# Nanobody substitutions against an Hpt domain-containing protein

The target is an Hpt domain-containing protein from Sphingomonadales.

Target sequence: MALVRPSASSRRCAMQDVDQQRIAQLLTLLGEERLLALGEQFAAALRDLPTQPPAHIGEILHRLKGSAASLGFPGIAGHLAAAEIGDYQLPQLAGHADGIAPCLLAAIHEASRQR

Starting nanobody, numbered sequentially along the chain: DVQLVESGGGLVQAGGSLRVSCAASGRTISNLAVGWFRQAPGKEREFVAAISGGDGITYYADSVKGRFTISRDSAKNTVYLQMNSLKPEDTAVYYCAADDNPDNVVSVILGKVDYWGQGTQVTVSS

Modelled complex:
């Protein structure tokens, strides 16, 4: 009756506001391997937010906001903007890190289908 | 307030090497994401290489990987592009580009940046 755990769907993109056009453009410029590496670096930066020195957190959040938008994650950029003014918590931002790779892979796959 | 000045272009024979420089003023270079673009006659401007601020992680277009190296020298506030094994198809005006968000190397790769230099001509003769 009750489900014990989710399927492998935790590997799927849960984010609805991924910028598909931006990711397709980056795929053309960099190729899949380099784009996924950028995604992994961004995810690591999100994961590290709760451990960052308080004196530097505002600057770090501001810079990650720009990186998120450029990489094709405007929703996460919005959360980073909210965190800059204290309206979003750092552990919740870090919680988005695991979704970056699945969402890039989904967008890469979609860009390949449209060829 | 940020200005970028390229230098070091010139004429070089195929197979040769050349280093172009991008001197920044108005901002410390490690606080910028910086890249190189090039534009050959009759072609669109294309991405060549980029370096992130802070950590200095580098990115290259496939056409230049293994031949070109981007680097920076914080003491001289300058980014370099070392170009080895040059080919006639590398002939272009090379432009320095920078974004004032040092972590936004993606914006540099896309050419969506706040600052551009004037360009320096590189000509590779066969």
């Amino acid at each position: 009756m009750a489900l014990v755990r989710p399927s492998a769907s935790s590997r799927r993109c849960a984010m609805q506001d991924v910028d598909q056009q931006r990711i397709a453009q980056l795929l053309t410029l960099l190729g899949e391997e380099r784009l996924l590496a950028l995604g992994e670096q961004f995810a690591a930066a999100l994961r590290d937010l709760p451990t960052q020195p308080p004196a530097h957190i505002g600057e770090i959040l501001h810079r990650l906001k720009g990186s998120a938008a450029s990489l094709g994650f405007p929703g996460i950029a919005g959360h980073l903007a909210a965190a800059e003014i204290g309206d979003y918590q750092l552990p919740q931002l870090a919680g988005h890190a695991d979704g970056i790779a699945p969402c890039l892979l989904a967008a890469i796959h979609e860009a390949s289908r449209q060829r | 307030d940020v200005q970028l000045v390229e230098s070091g272009g010139g004429l070089v024979q195929a197979g040769g090497s050349l280093r172009v420089s991008c001197a920044a003023s108005g901002r410390t270079i490690s606080n910028l994401a910086v890249g190189w673009f090039r534009q050959a006659p009759g072609k669109e401007r294309e991405f060549v290489a980029a370096i992130s601020g802070g950590d200095g992680i580098t990115y290259y277009a496939d056409s230049v990987k293994g031949r070109f190296t981007i680097s920076r020298d914080s003491a001289k506030n300058t980014v370099y592009l070392q170009m080895n094994s040059l080919k006639p198809e590398d002939t272009a005006v090379y432009y320095c580009a920078a974004d004032d968000n040092p972590d936004n190397v993606v914006s540099v790769i896309l050419g969506k940046v706040d600052y551009w230099g004037q360009g320096t001509q590189v000509t590779v003769s066969s």

Nothing here rests on measurement; every structure and every effect on binding is predicted.

## Step 1: N101L/D103F/V106S

The triple substitution N101L/D103F/V106S weakens predicted affinity for the target. In the starting CDR3 loop, Asn101 hydrogen-bonds to the backbone of target Arg63, Asp103 forms a salt bridge with that arginine, and Val106 rests against target Leu26, Leu38, Ser70 and Leu71. The variant cannot be placed reliably on the target. It plausibly suffers from putting hydrophobic groups at polar contacts and a small polar group among leucines, although the three effects cannot be separated. The starting design remains the baseline.

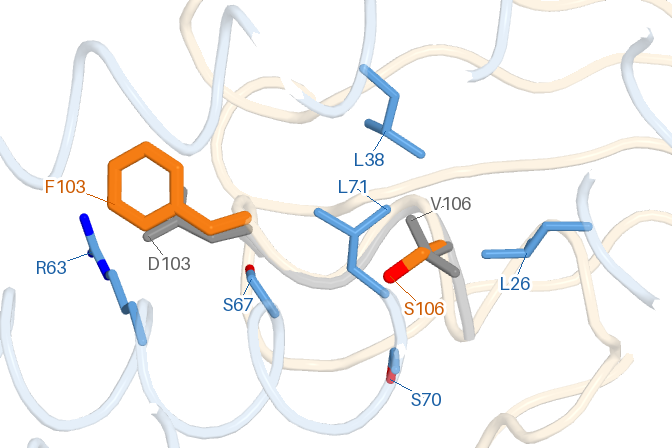
V106S and D103F near target Leu26, Leu38, Arg63, Ser67, Ser70 and Leu71, with old side chains in gray, new ones in orange and target residues in blue. These views use one predicted model apiece and draw its polar contacts as dashes; the text follows the consensus of the predictions, so the two can differ.

## Step 2: K112E

Upon K112E, the complex is predicted to form more readily. Lys112 in CDR3 only grazes target Arg22, which carries the same charge, whereas glutamate forms a salt bridge with it. Binder Asn104 also gains a hydrogen bond to the backbone of target Gly66. Charge complementarity is the likely source of the benefit, and K112E enters the baseline.

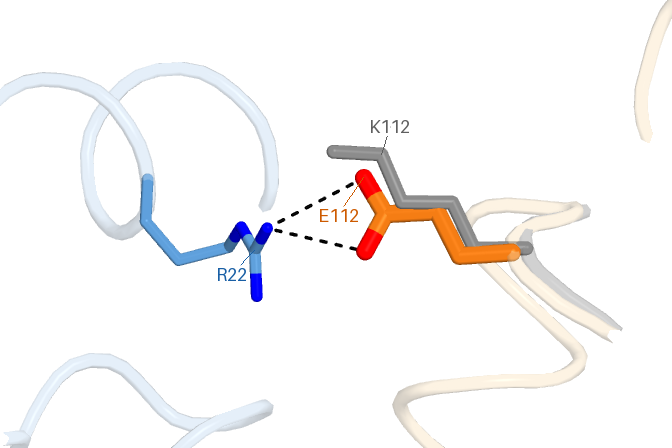
K112E beside target Arg22.

## Step 3: N101D

When modelled, N101D hurts binding and is set aside. Aspartate still lies against target Arg63 and gains a salt bridge to it, but the hydrogen bond to its backbone disappears, as does that between binder Asn104 and target Gly66. An asparagine amide can donate a hydrogen bond and a carboxylate cannot, so these backbone contacts may be worth more than the added charge pair.

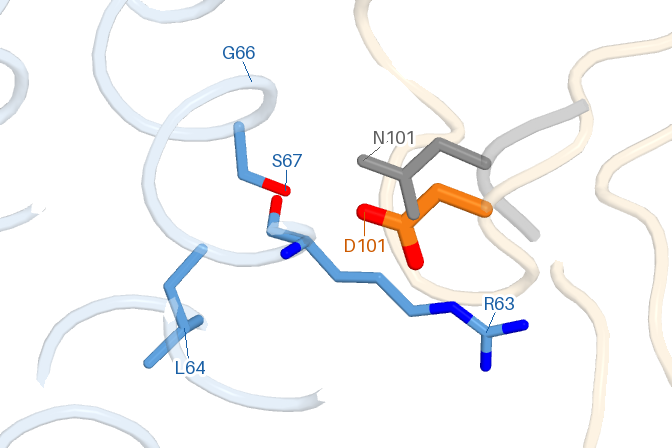
N101D with target Arg63, Leu64, Gly66 and Ser67.

## Step 4: S107A

The S107A variant's predicted affinity is higher than that of the baseline. Both serine and alanine make only marginal contact with target Ser70 from this CDR3 position, suggesting that the binder's hydroxyl is dispensable. Binder Tyr59 gains packing against target Arg34, but the local contacts do not explain the improvement. S107A is carried forward.

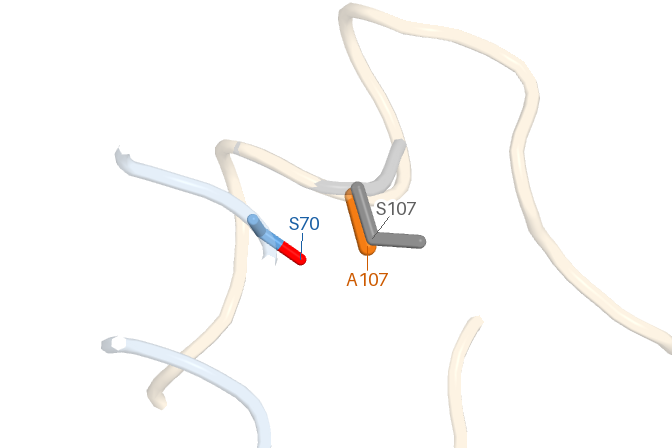
S107A beside target Ser70.

## Step 5: Y59K/N104T/E112D

For Y59K/N104T/E112D, the computed outcome is strongly negative. In the baseline, Tyr59 of CDR2 lies against target Arg34, Asn104 hydrogen-bonds to target Gly66 and Ser70, and Glu112 pairs with target Arg22. No dependable binding mode emerges for the variant. Lysine may be repelled by Arg34, and threonine and aspartate may reach less well than the residues they replace, but this step cannot apportion the loss. The baseline stands.

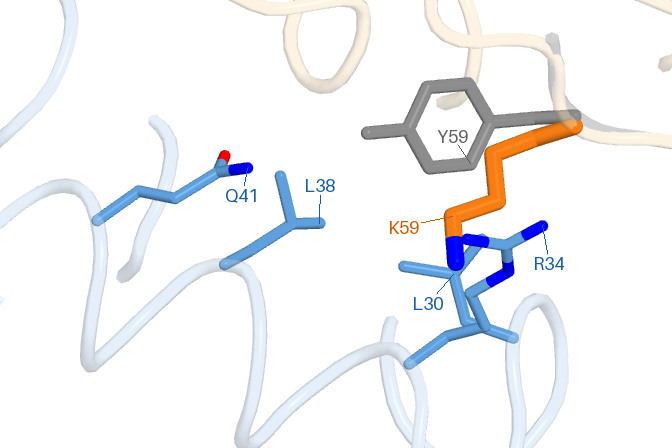
Y59K, with the variant overlaid on the earlier design's pose, near target Leu30, Arg34, Leu38 and Gln41.

## Step 6: N101Q

N101Q greatly weakens predicted affinity and is not retained. Glutamine keeps the amide and the packing against target Arg63, yet loses the hydrogen bond to its backbone. The wider interface also rearranges. Binder Phe47 and Asp103 gain packing against target Leu30 and Arg63, respectively, and binder Tyr59 trades its Arg34 contact for a hydrogen bond to target Gln41. Binder Asn104 loses its bond to target Gly66, and binder Ile109 leaves target Leu29. Taken with N101D, this suggests that position 101 needs both the amide and the shorter reach of asparagine.

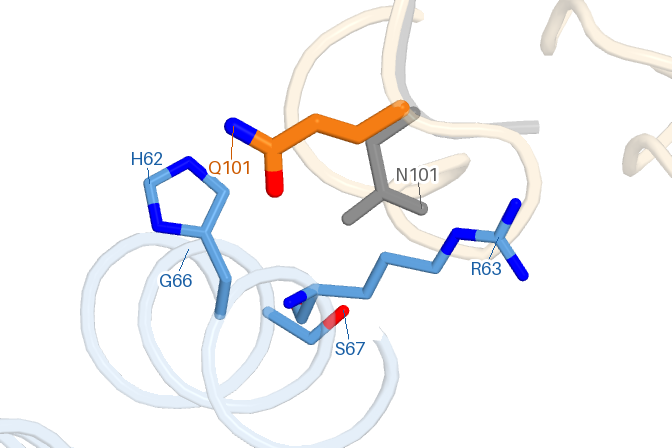
N101Q with target His62, Arg63, Gly66 and Ser67.

## Step 7: A33S/D55N/V106T

With A33S/D55N/V106T, the modelled complex forms more readily. Position 33 in CDR1 has no persistent target contact before or after. In CDR2, Asn55 just reaches target Gln41, whereas aspartate had no stable partner. Thr106 keeps valine's contacts with target Leu26 and Ser70 but not those with Leu38 and Leu71, and binder Asn104 gains packing against target Ser67. Threonine resembles valine in shape, and its hydroxyl may suit a site bordered by serine. No single substitution can be credited, and all three join the baseline.

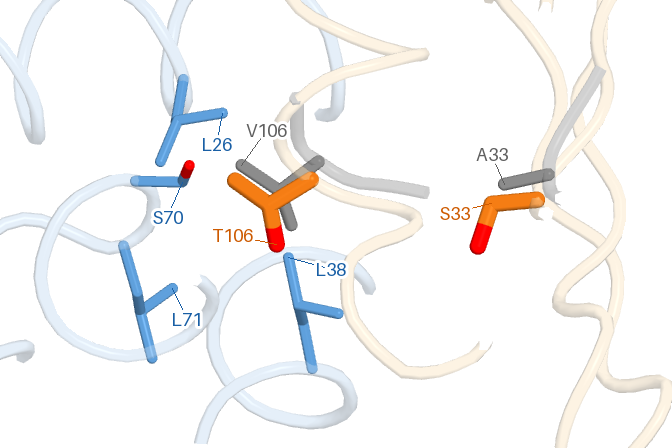
V106T and A33S, shown with target Leu26, Leu38, Ser70 and Leu71.

## Step 8: N104D

Evaluation of N104D predicts poorer binding, so asparagine stays. Aspartate preserves the packing against target Ser67 and the hydrogen bond to target Ser70, but not the bond to the Gly66 backbone. A serine hydroxyl can donate to either side chain, whereas a backbone carbonyl needs a donor, so the loss probably reflects removal of the amide nitrogen.

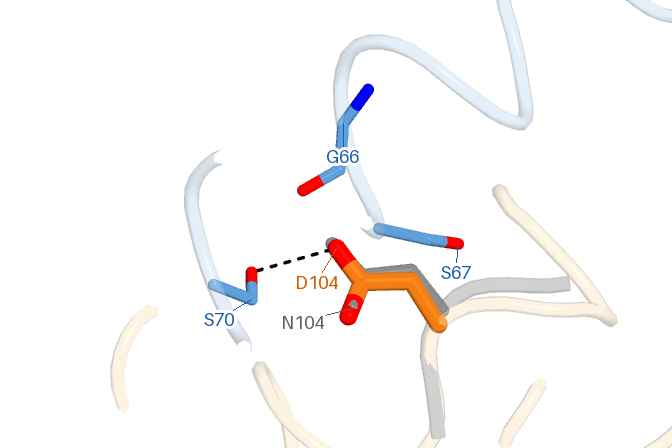
N104D with target Gly66, Ser67 and Ser70.

## Step 9: N31R/P102Y/I109S

The N31R/P102Y/I109S variant has much lower predicted affinity than the baseline and is discarded. Asn31 in CDR1 has no lasting contact, but Pro102 lies against target Arg63, and Ile109 covers target Leu29 and Leu30. The variant's position on the target is uncertain. Replacing proline may loosen CDR3, and serine offers the leucines little hydrophobic surface, although none of the three substitutions is tested alone.

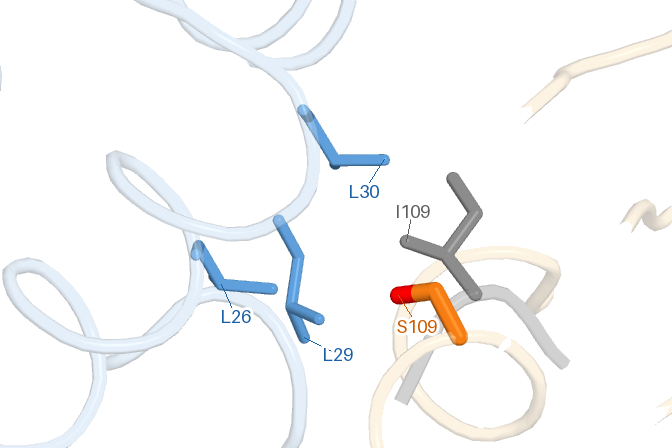
I109S near target Leu26, Leu29 and Leu30.

## Step 10: I57S/T106V/E112K

Computed against the baseline, I57S/T106V/E112K is unfavorable for binding. Position 57 in CDR2 only brushes target Gln41 with either side chain. Valine at 106 recovers contacts with target Leu38 and Leu71, while lysine at 112 gives up the salt bridge to target Arg22. Losing that bridge is a plausible cause, consistent with step 2, though the other substitutions may contribute. The baseline is unchanged.

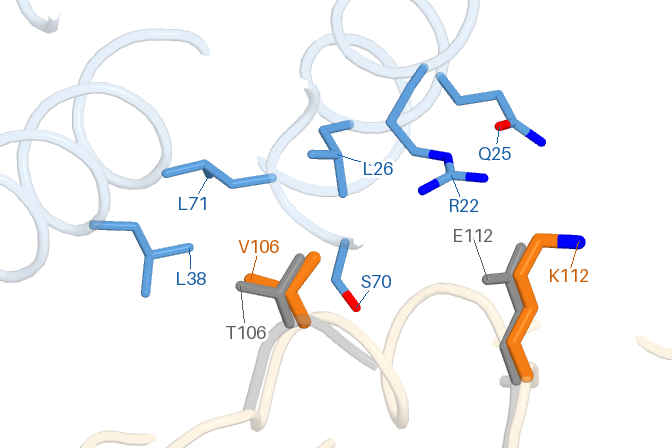
T106V and E112K with target Arg22, Gln25, Leu26, Leu38, Ser70 and Leu71.

## Step 11: N101D/A107D/E112K

Together, N101D/A107D/E112K sharply weaken predicted affinity and are rejected. Asp107 gains a hydrogen bond to target Ser70, but Asp101 loses the backbone bond to target Arg63 and now scarcely meets that residue. Lys112 places a positive charge near target Arg22 in place of the salt bridge, and binder Asn104 loses its contacts with target Gly66 and Ser67. Aspartate at 101 and lysine at 112 each fare worse in earlier single comparisons, so the effect of A107D itself remains unknown.

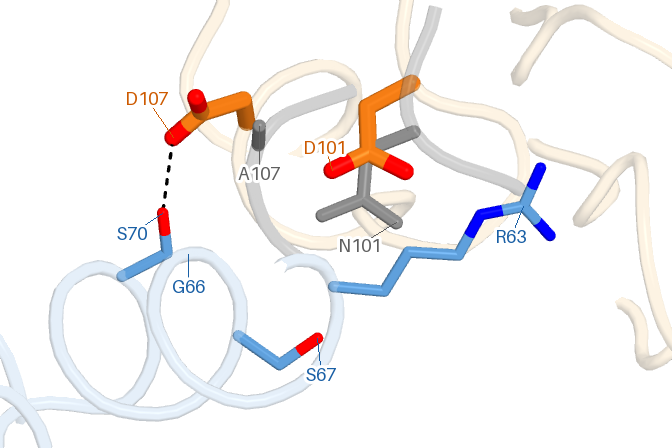
N101D and A107D with target Arg63, Gly66, Ser67 and Ser70.

## Step 12: N101D/T106K/I109P

Upon N101D/T106K/I109P, the complex is predicted to form far less readily, and the baseline is kept. The original residues engage target Arg63 (from 101), Leu26 and Ser70 (from 106), and Leu29 and Leu30 (from 109). The variant yields no trustworthy arrangement with the target. Besides removing the amide at 101, it brings a long, charged side chain to a leucine-rich surface and a proline that may distort the loop; any of these could contribute.

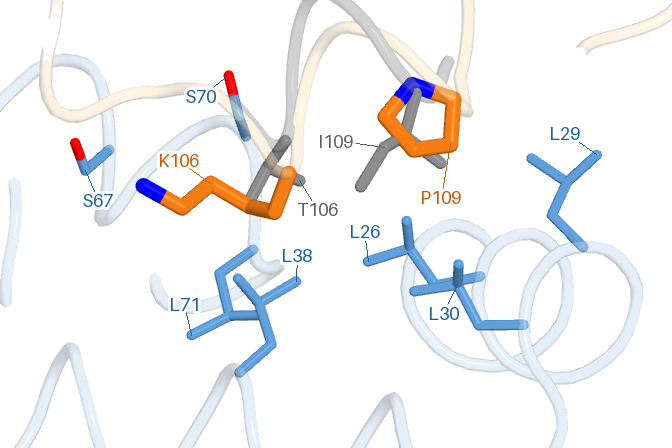
T106K and I109P, with the variant overlaid on the earlier design's pose, near target Leu26, Leu29, Leu30, Leu38, Ser67, Ser70 and Leu71.

## Step 13: D99L

In the model, D99L helps binding and becomes part of the baseline. Neither aspartate nor leucine at this CDR3 position holds a contact with the target, so the interface offers no direct explanation. Leucine may support the loop's conformation from within the nanobody, but that is conjecture.

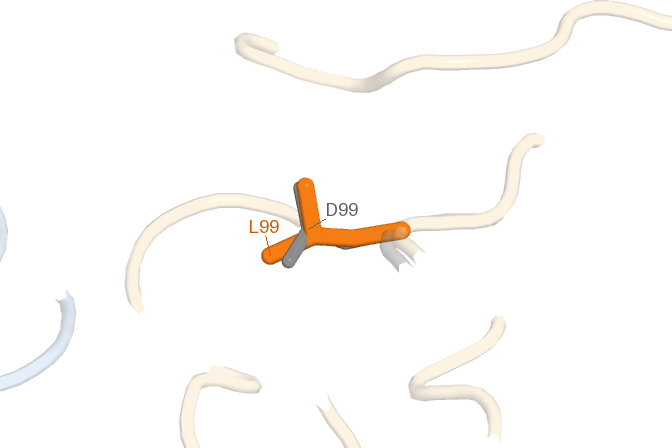
D99L, with no target residue near enough to be shown.

## Step 14: Y59H

The Y59H variant's predicted affinity falls far below that of the baseline. Binder Tyr59 now rests against target Leu38, and histidine keeps that contact, so no lost partner accounts for the decline. The smaller, more polar ring may cover the leucine less effectively. Tyrosine is retained.

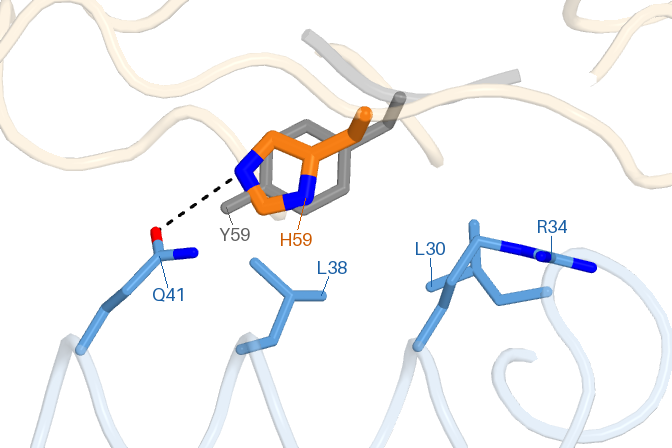
Y59H with target Leu30, Arg34, Leu38 and Gln41.

## Step 15: V105F

The computed outcome of V105F is strongly negative for binding. Val105 in CDR3 lightly touches target Leu38, whereas phenylalanine finds no consistent partner. Packing is also lost between binder Asp103 and target Arg63, and between binder Leu110 and target Ser70. These losses on both sides of the substitution suggest that the bulky ring disturbs the loop. Valine stays.

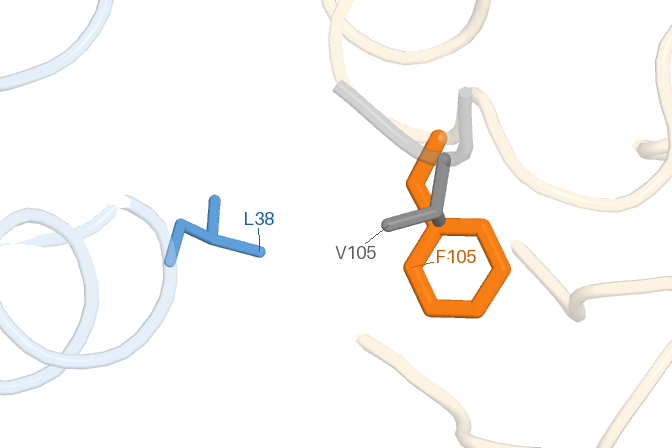
V105F beside target Leu38.

## Step 16: T106I

T106I markedly weakens predicted affinity and is not adopted. In the present baseline, Thr106 contacts target Leu26, Ser70 and Leu71. Isoleucine keeps all three and adds Leu38, but binder Leu110 loses its packing against target Ser70. Since valine and threonine are both accommodated, the larger side chain may crowd the site and displace the neighboring part of the loop.

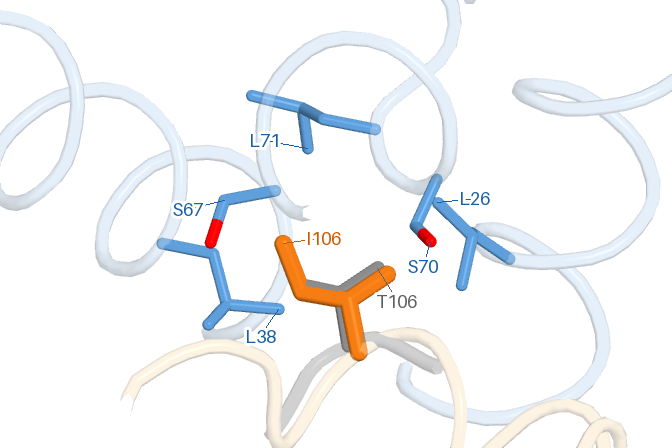
T106I with target Leu26, Leu38, Ser67, Ser70 and Leu71.

## Step 17: Y59K

With Y59K alone, the modelled complex forms far less readily, and the baseline stands. Tyrosine packs against target Leu38, whereas the lysine variant has no well-defined placement. This substitution could therefore suffice to explain the loss in step 5. Together with Y59H, it suggests a need for a large aromatic ring, with lysine perhaps further penalized by nearby target Arg34.

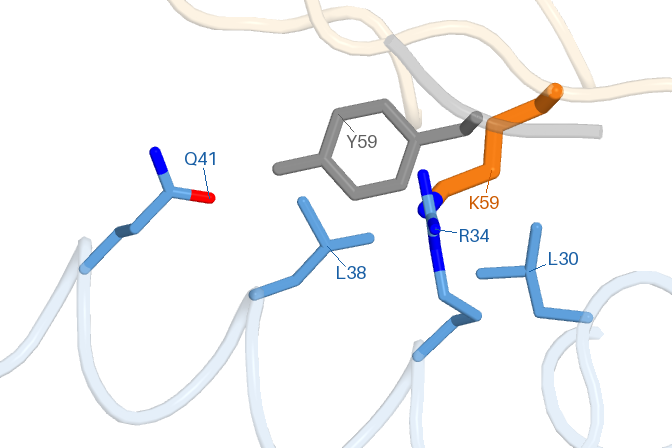
Y59K with target Leu30, Arg34, Leu38 and Gln41.

## The final design

The best design is the baseline reached in step 13, carrying A33S/D55N/D99L/V106T/S107A/K112E. It is predicted to bind far better than the starting nanobody, and its interface is modelled with confidence.

Final sequence: DVQLVESGGGLVQAGGSLRVSCAASGRTISNLSVGWFRQAPGKEREFVAAISGGNGITYYADSVKGRFTISRDSAKNTVYLQMNSLKPEDTAVYYCAALDNPDNVTAVILGEVDYWGQGTQVTVSS

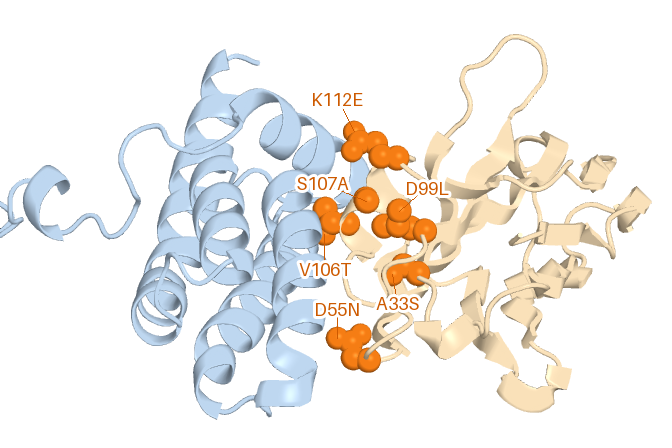
The final complex, with the target in pale blue, the binder in pale orange and side chains that differ from the start as orange spheres.

## What the target wants from a binder

The predictions favor a CDR3 that matches both polar and hydrophobic parts of a helical surface. On the polar side, binder Asn101 and Asn104 supply neutral amides for the backbone of target Arg63 and Gly66, with Asn104 also engaging Ser67 and Ser70. Binder Pro102 and Asp103 lie against Arg63, the latter forming a salt bridge, and Glu112 provides a negative partner for target Arg22.

On the hydrophobic side, a compact branched residue at binder position 106 fits against target Leu26, Ser70 and Leu71. Binder Ile109 covers target Leu29 and Leu30, while Leu110 spans target Arg22, Gln25, Leu26 and Ser70. In CDR2, the models favor Tyr59 against target Leu38, with Asn55 hydrogen-bonding to target Gln41 and Ile57 packing beside it. Leu99 and Ala107 are also favored, for reasons the contacts leave open. The case for binder positions 55, 57, 102, 103, 109 and 110 is less direct, since none is varied alone.

The predictions argue against aspartate at binder positions 101 and 104, glutamine at 101, lysine at 112, and histidine or lysine at 59. They also disfavor added bulk at 105 and 106. A new salt bridge or hydrophobic contact is not expected to help when it comes at the cost of the backbone hydrogen bonds or the loop's existing fit.